# Reading a minibinder interface on a peroxiredoxin

A tryptophan on a loop marks one end of a largely hydrophobic site on the target, a peroxiredoxin from Marinobacter. Every structure and binding effect here is computed, not measured.

Target: MMRKAIGENVSLAGLININDQPVSIPQDGKYTHLQFRRFAGCPVCNLHLQSFFRREDELKANNVHEVIVFHASKRSMLESVIDVPFDLIADPSRTLYKNFGVESSWKALFSCDVVKKAIKGIRKFGVKPPQSLEAELGLPADFLLDETGNILAVNYGTHADDQWSVDDVLGLLPARKSL

Starting binder: MSEEEREDRRKDREIVYYIVDRLMRIYRELRYAYDHGELSLPNLTEQDLKNLRKQIDSLIDYAENDLA

Here is the predicted structure of the unmutated complex.
């Protein structure tokens, strides 16, 4: 698997979200925040997704298109992922993960912060175990694309909670010009 | 300590034991593969396995001493 770097161009046509709607990356006039998350039912991922939903208006105001890829089937995501106004993409074979160099690692769970978030997430969302060791050891990744698909910023997570916050995404955007 | 606080501690302790169970299963698989030279995982060392085990032990101590 080869990792993507700042300045590379990304163009993804033919994506279908879990509601059977087409998704295109990039989109004119929008930044794209492309997220790679872990398995459906992951409590850390659901806490993170909820934090983005709570701040949806800020993302819209800054023209940020949220696209979130899960290592899960469409059915599993419909059952286990909270309802959000973002494009949720099922990638059960990890085809997109491989194309972007997003890995699994035994280090995914090797952090006190991950465990604390897991406790909090399990209290809120319950327990839904992963289907495989690869899914359980999945790492997140984040990409910020400009309106032409050029990578402005990238983070390959080193553990399950190494993922951008809304504040991180907004802080990575180019300076906003007043209209 | 209130009854709600006692119940929250009990729930958290049960969650921590669940996490410990998951981590221990992973540890055993990694330890077995490491000990038998069956790893295709680069950079996994004996010290890494020891550190994973210490993390699991610390969670058990937390559950038994702080959430009791």
């Amino acid at each position: 698997m080869m990792r993507k770097a700042i300045g590379e161009n990304v163009s993804l046509a033919g994506l279908i979200n879990i509601n059977d709607q087409p998704v295109s990356i990039p989109q004119d006039g929008k930044y794209t925040h492309l997220q790679f998350r872990r398995f459906a039912g992951c409590p850390v991922c659901n806490l993170h997704l909820q934090s983005f939903f709570r701040r949806e208006d800020e993302l819209k105001a800054n023209n940020v298109h949220e696209v979130i890829v899960f290592h899960a089937s469409k059915r599993s995501m419909l059952e286990s992922v909270i309802d959000v106004p973002f494009d949720l993409i099922a990638d059960p074979s990890r085809t997109l993960y491989k194309n972007f160099g997003v890995e699994s690692s035994w280090k995914a769970l090797f952090s006190c912060d991950v465990v604390k978030k897991a406790i909090k997430g399990i209290r809120k969302f319950g327990v839904k175990p992963p289907q495989s060791l690869e899914a359980e050891l999945g790492l997140p990744a984040d990409f910020l694309l400009d309106e032409t698909g050029n990578i402005l910023a990238v983070n390959y997570g080193t553990h399950a909670d190494d993922q951008w916050s809304v504040d991180d995404v907004l802080g990575l955007l180019p300076a906003r010009k007043s209209l | 300590m209130s009854e709600e606080e006692r119940e929250d501690r009990r729930k958290d302790r049960e969650i921590v034991y669940y996490i410990v169970d998951r981590l221990m299963r992973i540890y055993r698989e990694l330890r077995y593969a490491y000990d038998h030279g069956e790893l295709s995982l680069p950079n996994l060392t004996e010290q890494d396995l020891k550190n994973l085990r210490k993390q699991i032990d610390s969670l058990i101590d937390y559950a038994e001493n702080d959430l009791a």

The binder has 68 residues, so every residue numbered above 100 belongs to the target. Its first helix runs past Arg123, Ile122 and Glu136, while its second faces Trp106 and Phe110. Each variant is made from the baseline, the best design so far, and compared with it. Replacements are carried forward only when a variant ranks higher.

## E29D+L44F

Glu29 on the first helix grazes Leu133, and Leu44 in the binder's loop rests on Trp106. What happens with a shorter acid and an aromatic ring?

The variant ranks lower and has no reliable pose. Phenylalanine may crowd Trp106, though either replacement could be responsible.

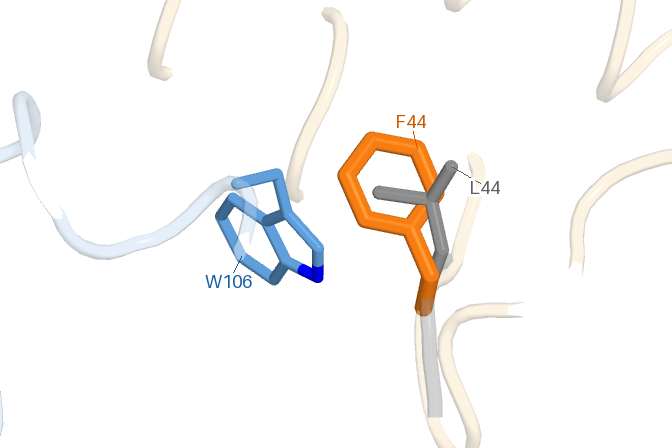
L44F near Trp106, overlaid on the baseline's pose, with the old side chain gray, the new one orange and the target's residues blue. Each close-up shows one of several predicted models, with close polar atoms joined by dashes; some don't hold up in repeat predictions, and the text doesn't count them.

## R22L+L52W

Arg22 on the first helix forms a salt bridge with Glu136, while Leu52 on the second contacts Trp106 and Phe110. How do leucine and tryptophan compare?

They are computed to be unfavorable, and the binder's placement is uncertain. Leucine cannot keep the salt bridge, and tryptophan may be too bulky.

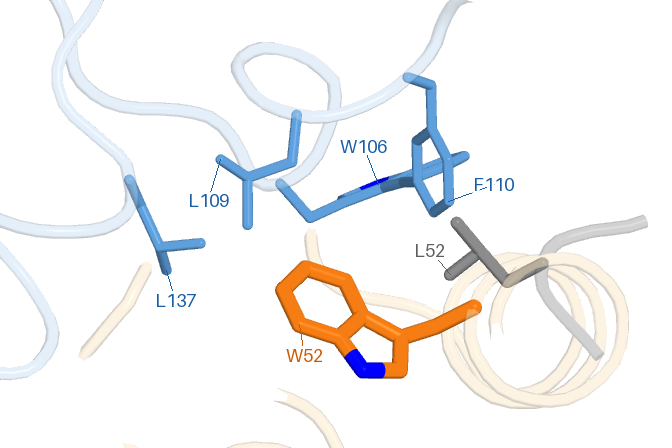
L52W among Trp106, Leu109, Phe110 and Leu137.

## E29I+L52M

What if Glu29, at the edge of Leu133, becomes isoleucine and Leu52, against Trp106 and Phe110, becomes methionine?

The rank is essentially unchanged, so the baseline stays. Ile29 still only grazes Leu133, Met52 keeps both aromatic partners, and Ile56 now meets Phe110. Flexible methionine probably adapts to the space leucine fills.

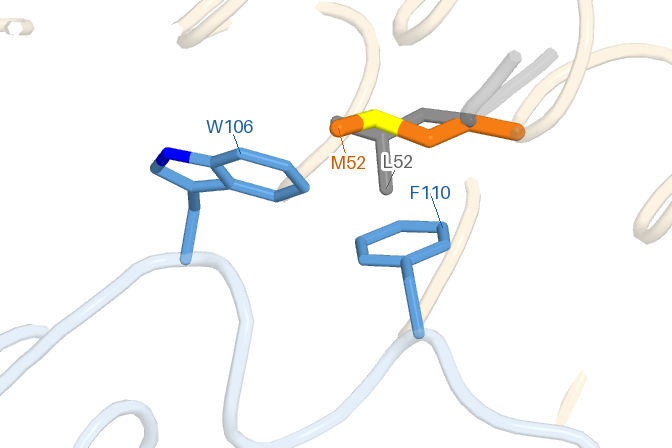
L52M beside Trp106 and Phe110.

## K11E+I19V

On the first helix, Lys11 brushes Arg123 and Ile19 nestles against Ala118, Ile119 and Ile122. What follows from reversing one's charge and trimming the other?

A predicted loss follows, with no dependable pose. Valine may underfill the hydrophobic patch, but its effect is not separated from the charge reversal.

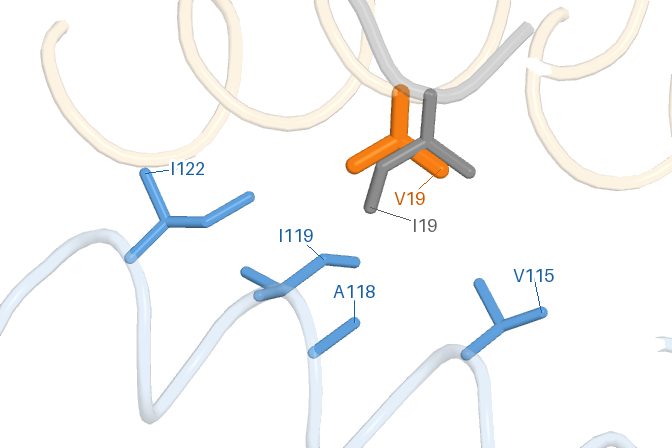
I19V with Val115, Ala118, Ile119 and Ile122.

## Y18L+I26L

Also on the first helix, Tyr18 covers Ile122 and Val127, and Ile26 meets Leu133, Glu136 and Leu137. Can leucine serve at both positions?

This variant ranks lower, and its contacts cannot be assigned. Leucine has neither tyrosine's broad ring nor isoleucine's branching near the backbone, so shape may matter alongside hydrophobicity.

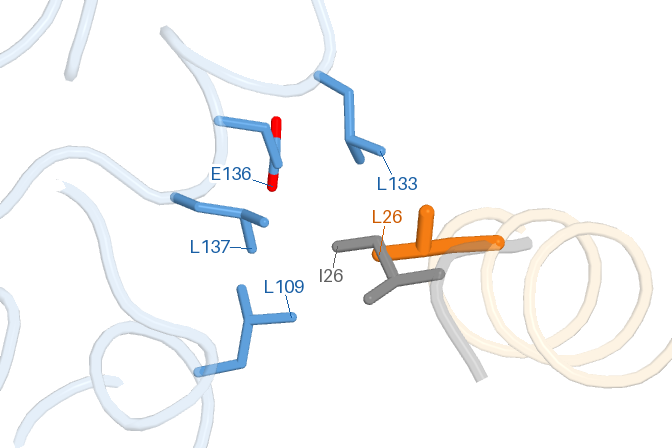
I26L near Leu109, Leu133, Glu136 and Leu137.

## K11I+R25E

Lys11 barely reaches Arg123, and Arg25 on the same helix has no stable target partner. What do isoleucine and glutamate bring?

They bring a predicted gain, and K11I+R25E becomes the baseline. Contacts do not explain it, since Ile11 only brushes Arg123 and Glu25 has no steady partner. A less positive binder might better suit a site bearing Arg123.

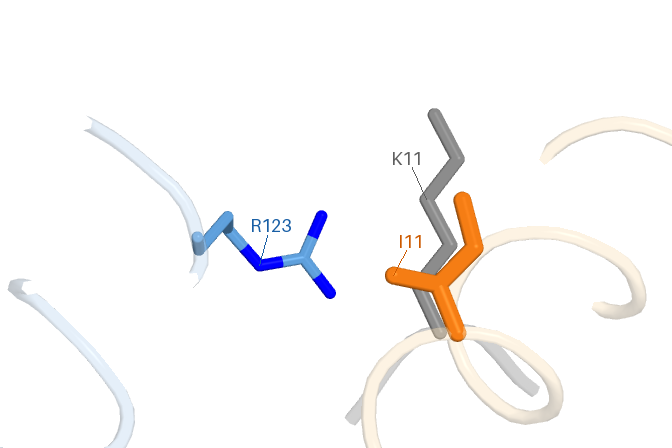
K11I beside Arg123.

## L52F+Q55M

In this baseline, Leu52 and Gln55 on the second helix both lean on Phe110. How do phenylalanine and methionine fare there?

The pair is computed to be unfavorable. Both new side chains still contact Phe110, so the contacts offer no clear cause.

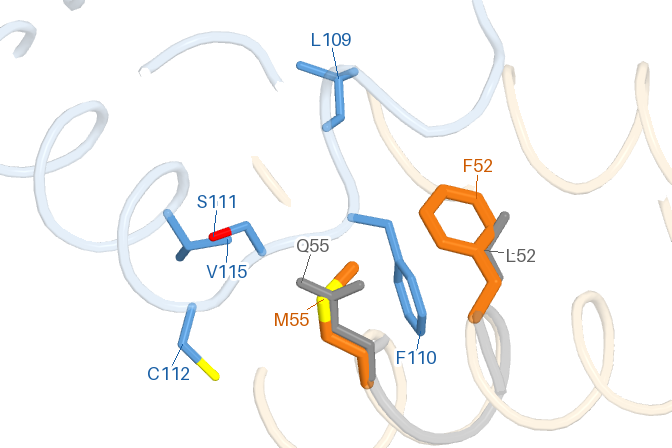
L52F+Q55M with Leu109, Phe110, Ser111, Cys112 and Val115.

## E29D+D48E

Glu29 skims Leu133, and Asp48 on the second helix lies against Trp106. Does it matter if the two acids trade lengths?

The predicted loss is large, and no trustworthy pose emerges. Charge is conserved, which points to side-chain geometry or to aspartate's weaker preference for helices at position 29.

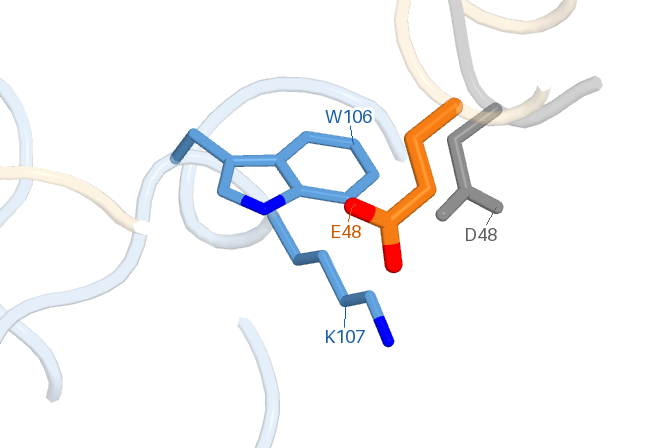
D48E near Trp106 and Lys107.

## D8E+L44W

Asp8 on the first helix pairs with Arg123, while Leu44 touches Trp106. What comes of enlarging both?

The variant ranks far lower, with its placement unresolved. A longer acid could misalign the salt bridge, and position 44 may lack room for a ring, consistent with the earlier L44F variant.

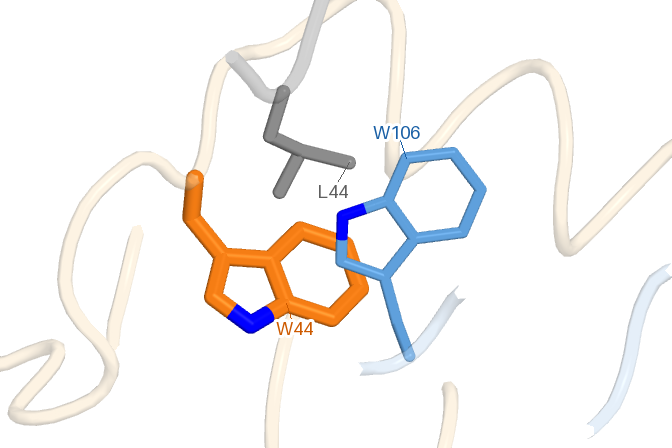
L44W beside Trp106.

## D12V+D48E

Asp12 on the first helix also forms a salt bridge with Arg123, and Asp48 adjoins Trp106. How do valine and glutamate perform in their places?

They are computed to be strongly unfavorable and give no reliable pose. Valine removes a charged partner for Arg123, but D48E, now present in two large losses, is also suspect.

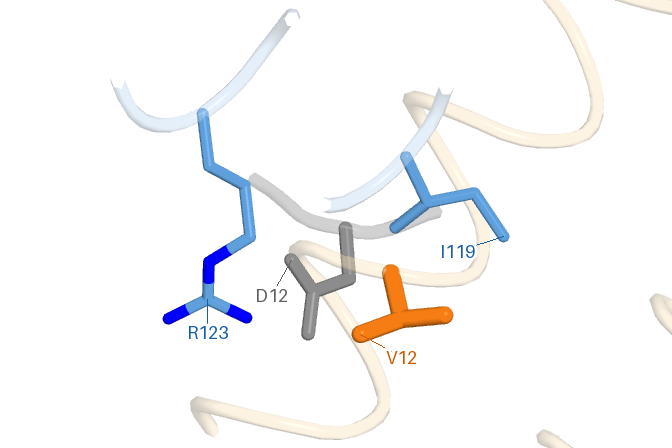
D12V near Ile119 and Arg123.

## R22H+L52Y

What if histidine replaces Arg22, the salt-bridge partner of Glu136, and tyrosine replaces Leu52 against Phe110?

The result is a predicted loss. His22 touches and hydrogen-bonds to Glu136, and Tyr52 stays on Phe110. Ile26 shifts from Leu137 to Leu133, while Leu30 leaves Trp106. Mostly neutral histidine may be a poorer partner for the acid than arginine.

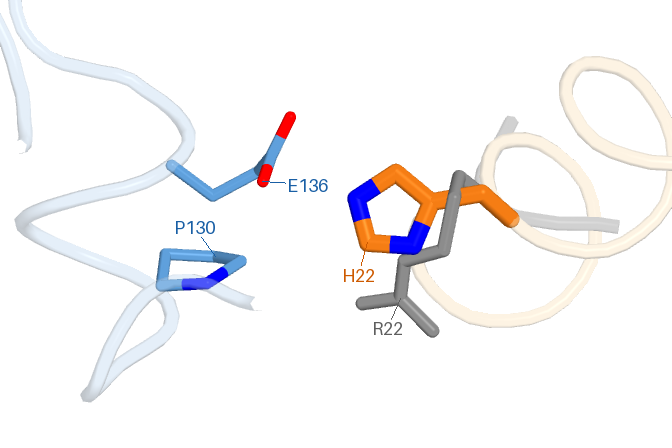
R22H with Pro130 and Glu136.

## I19T+E29Q

Ile19 sits against Ala118, Ile119 and Ile122, while Glu29 just reaches Leu133. What is the effect of threonine and glutamine?

The variant ranks much lower and cannot be placed with confidence. Threonine is smaller and more polar than isoleucine, so, as with valine, poor filling of this hydrophobic patch is plausible.

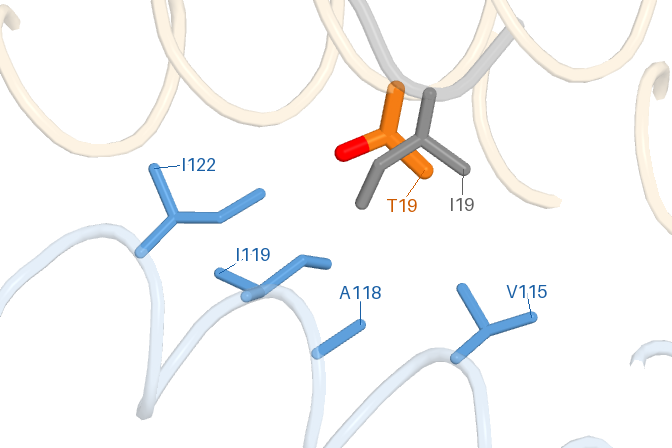
I19T among Val115, Ala118, Ile119 and Ile122.

## L52I+Q55V

Leu52 and Gln55 both contact Phe110. Do the beta-branched side chains isoleucine and valine suit these positions?

Together they are computed to be unfavorable. Ile52 contacts Trp106 and Phe110, and Ile56 gains Phe110, but Val55 hardly reaches that ring and Ile26 loses Leu137. Valine may be too short here.

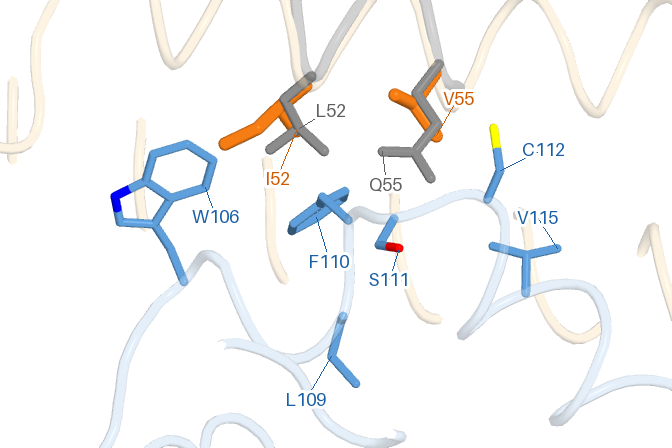
L52I+Q55V with Trp106, Phe110, Cys112 and Val115.

## D12W+Y18Q

Asp12 pairs with Arg123, and Tyr18 lies over Ile122 and Val127. What happens when the first gains a ring and the second loses one?

A large predicted loss results, leaving the pose uncertain. Removing the acid, the tyrosine's packing surface or both could account for it.

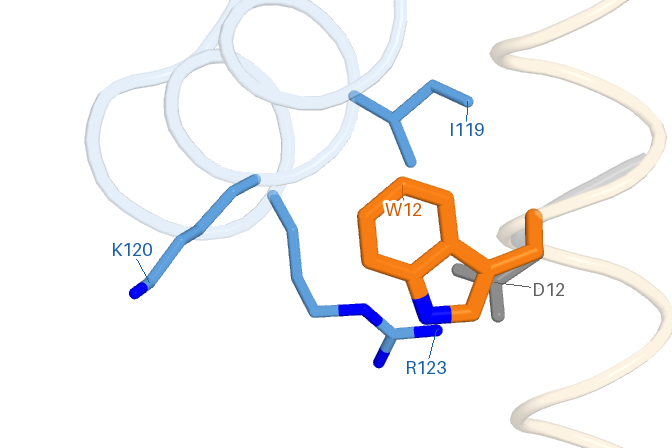
D12W overlaid on the baseline's pose, near Ile119, Lys120 and Arg123.

## I11D+L52W

Ile11 brushes Arg123, and Leu52 rests on Phe110. How does the binder respond to aspartate and tryptophan?

It ranks lower. Asp11 makes no lasting target contact despite its charge, while Trp52 contacts Trp106 and Phe110. The cause is unclear, though a ring at position 52 again accompanies a loss.

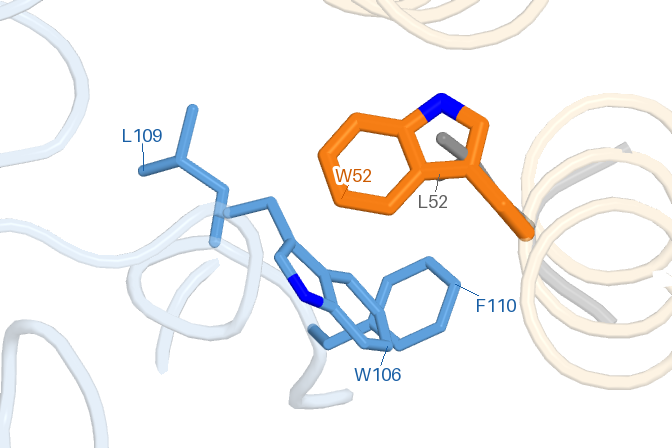
L52W beside Trp106, Leu109 and Phe110.

## L23H+Q55F

Leu23 on the first helix touches Leu109, and Gln55 touches Phe110. What do histidine and phenylalanine do against this target loop?

They produce a large predicted gain and join the baseline. His23 hydrogen-bonds to the backbone of Leu109 and lies against Leu109 and Phe110. Phe55 spreads across Phe110, Ser111, Cys112 and Val115. Elsewhere, Ile19 gains Val115, Ile26 gains Leu133 and Ile56 gains Phe110.

Loops often leave backbone groups free for hydrogen bonding, so histidine may anchor this one while phenylalanine covers its surface. Neither replacement is tested alone, so the credit belongs to the pair.

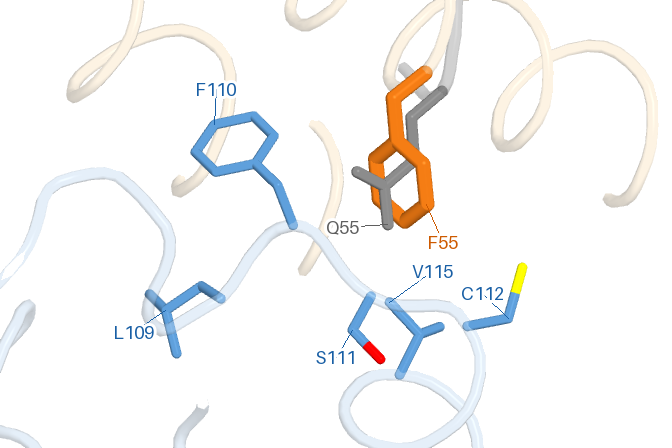
Q55F with Leu109, Phe110, Ser111, Cys112 and Val115.

## E38D+L52M

Glu38 in the binder's loop has no steady target contact, and Leu52 now meets Trp106 and Phe110. What changes with aspartate and methionine?

The predicted effect is about neutral, and neither is kept. Asp38 still has no steady partner, and Met52 retains both rings, although Leu30 loses Trp106. Methionine again seems a tolerable substitute for leucine.

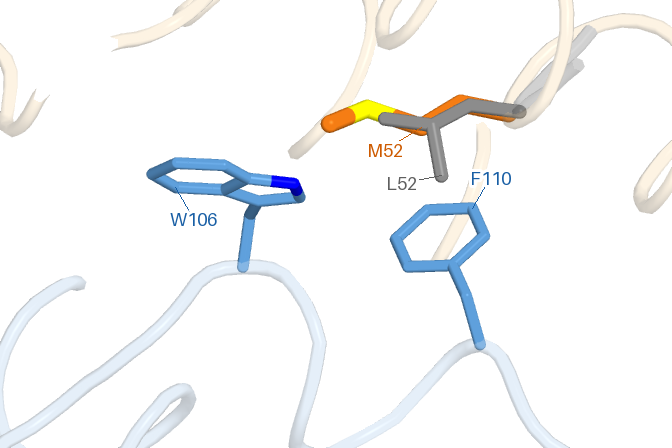
L52M near Trp106 and Phe110.

## E29I+N51Y

Glu29 now rests against Leu133, while Asn51 on the second helix lacks a stable partner. How do isoleucine and tyrosine compare?

They are computed to be unfavorable. Tyr51 hydrogen-bonds to the backbone of Phe110, but Ile29 only skims Leu133 and Ile26 loses it. Looser packing there may outweigh the new bond.

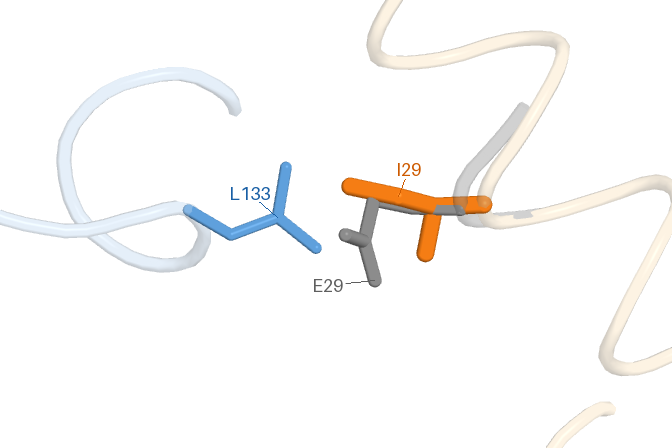
E29I beside Leu133.

## What the target wants from a binder

The best design carries K11I+L23H+R25E+Q55F and ranks far higher than the start, with a confidently predicted interface.

Final binder: MSEEEREDRRIDREIVYYIVDRHMEIYRELRYAYDHGELSLPNLTEQDLKNLRKFIDSLIDYAENDLA

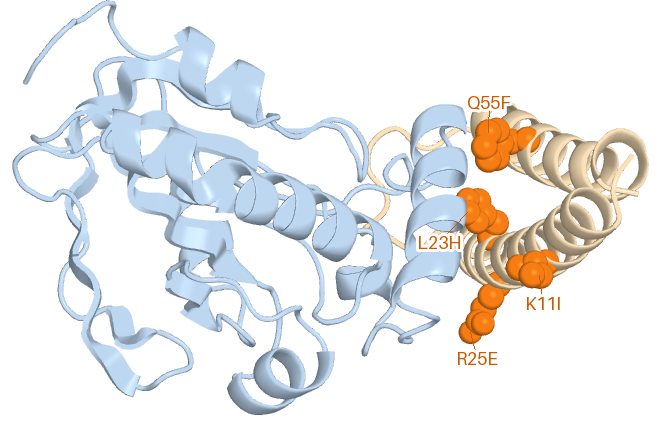
The final complex, with the target pale blue, the binder pale orange and side chains that differ from the start as orange spheres.

The predictions favor a hydrophobic strip flanked by salt bridges. Ile15, Val16, Tyr18 and Ile19 cover the target surface around Ile119 and Ile122, and Ile26 reaches Leu133 and Leu137. Asp8 and Asp12 pair with Arg123, and Arg22 pairs with Glu136.

At the target's aromatic loop, they favor the hydrogen-bonding His23 together with the broad ring of Phe55, plus leucine or methionine at position 52. Leu30, Leu44 and Asp48 surround Trp106. Ile11 with Glu25 is also favored, despite little direct contact.

The predictions argue against removing the salt bridges, shrinking Tyr18 or Ile19, lengthening Asp48, or placing rings at positions 44 and 52. Each caution is tentative, because every replacement is tested alongside another.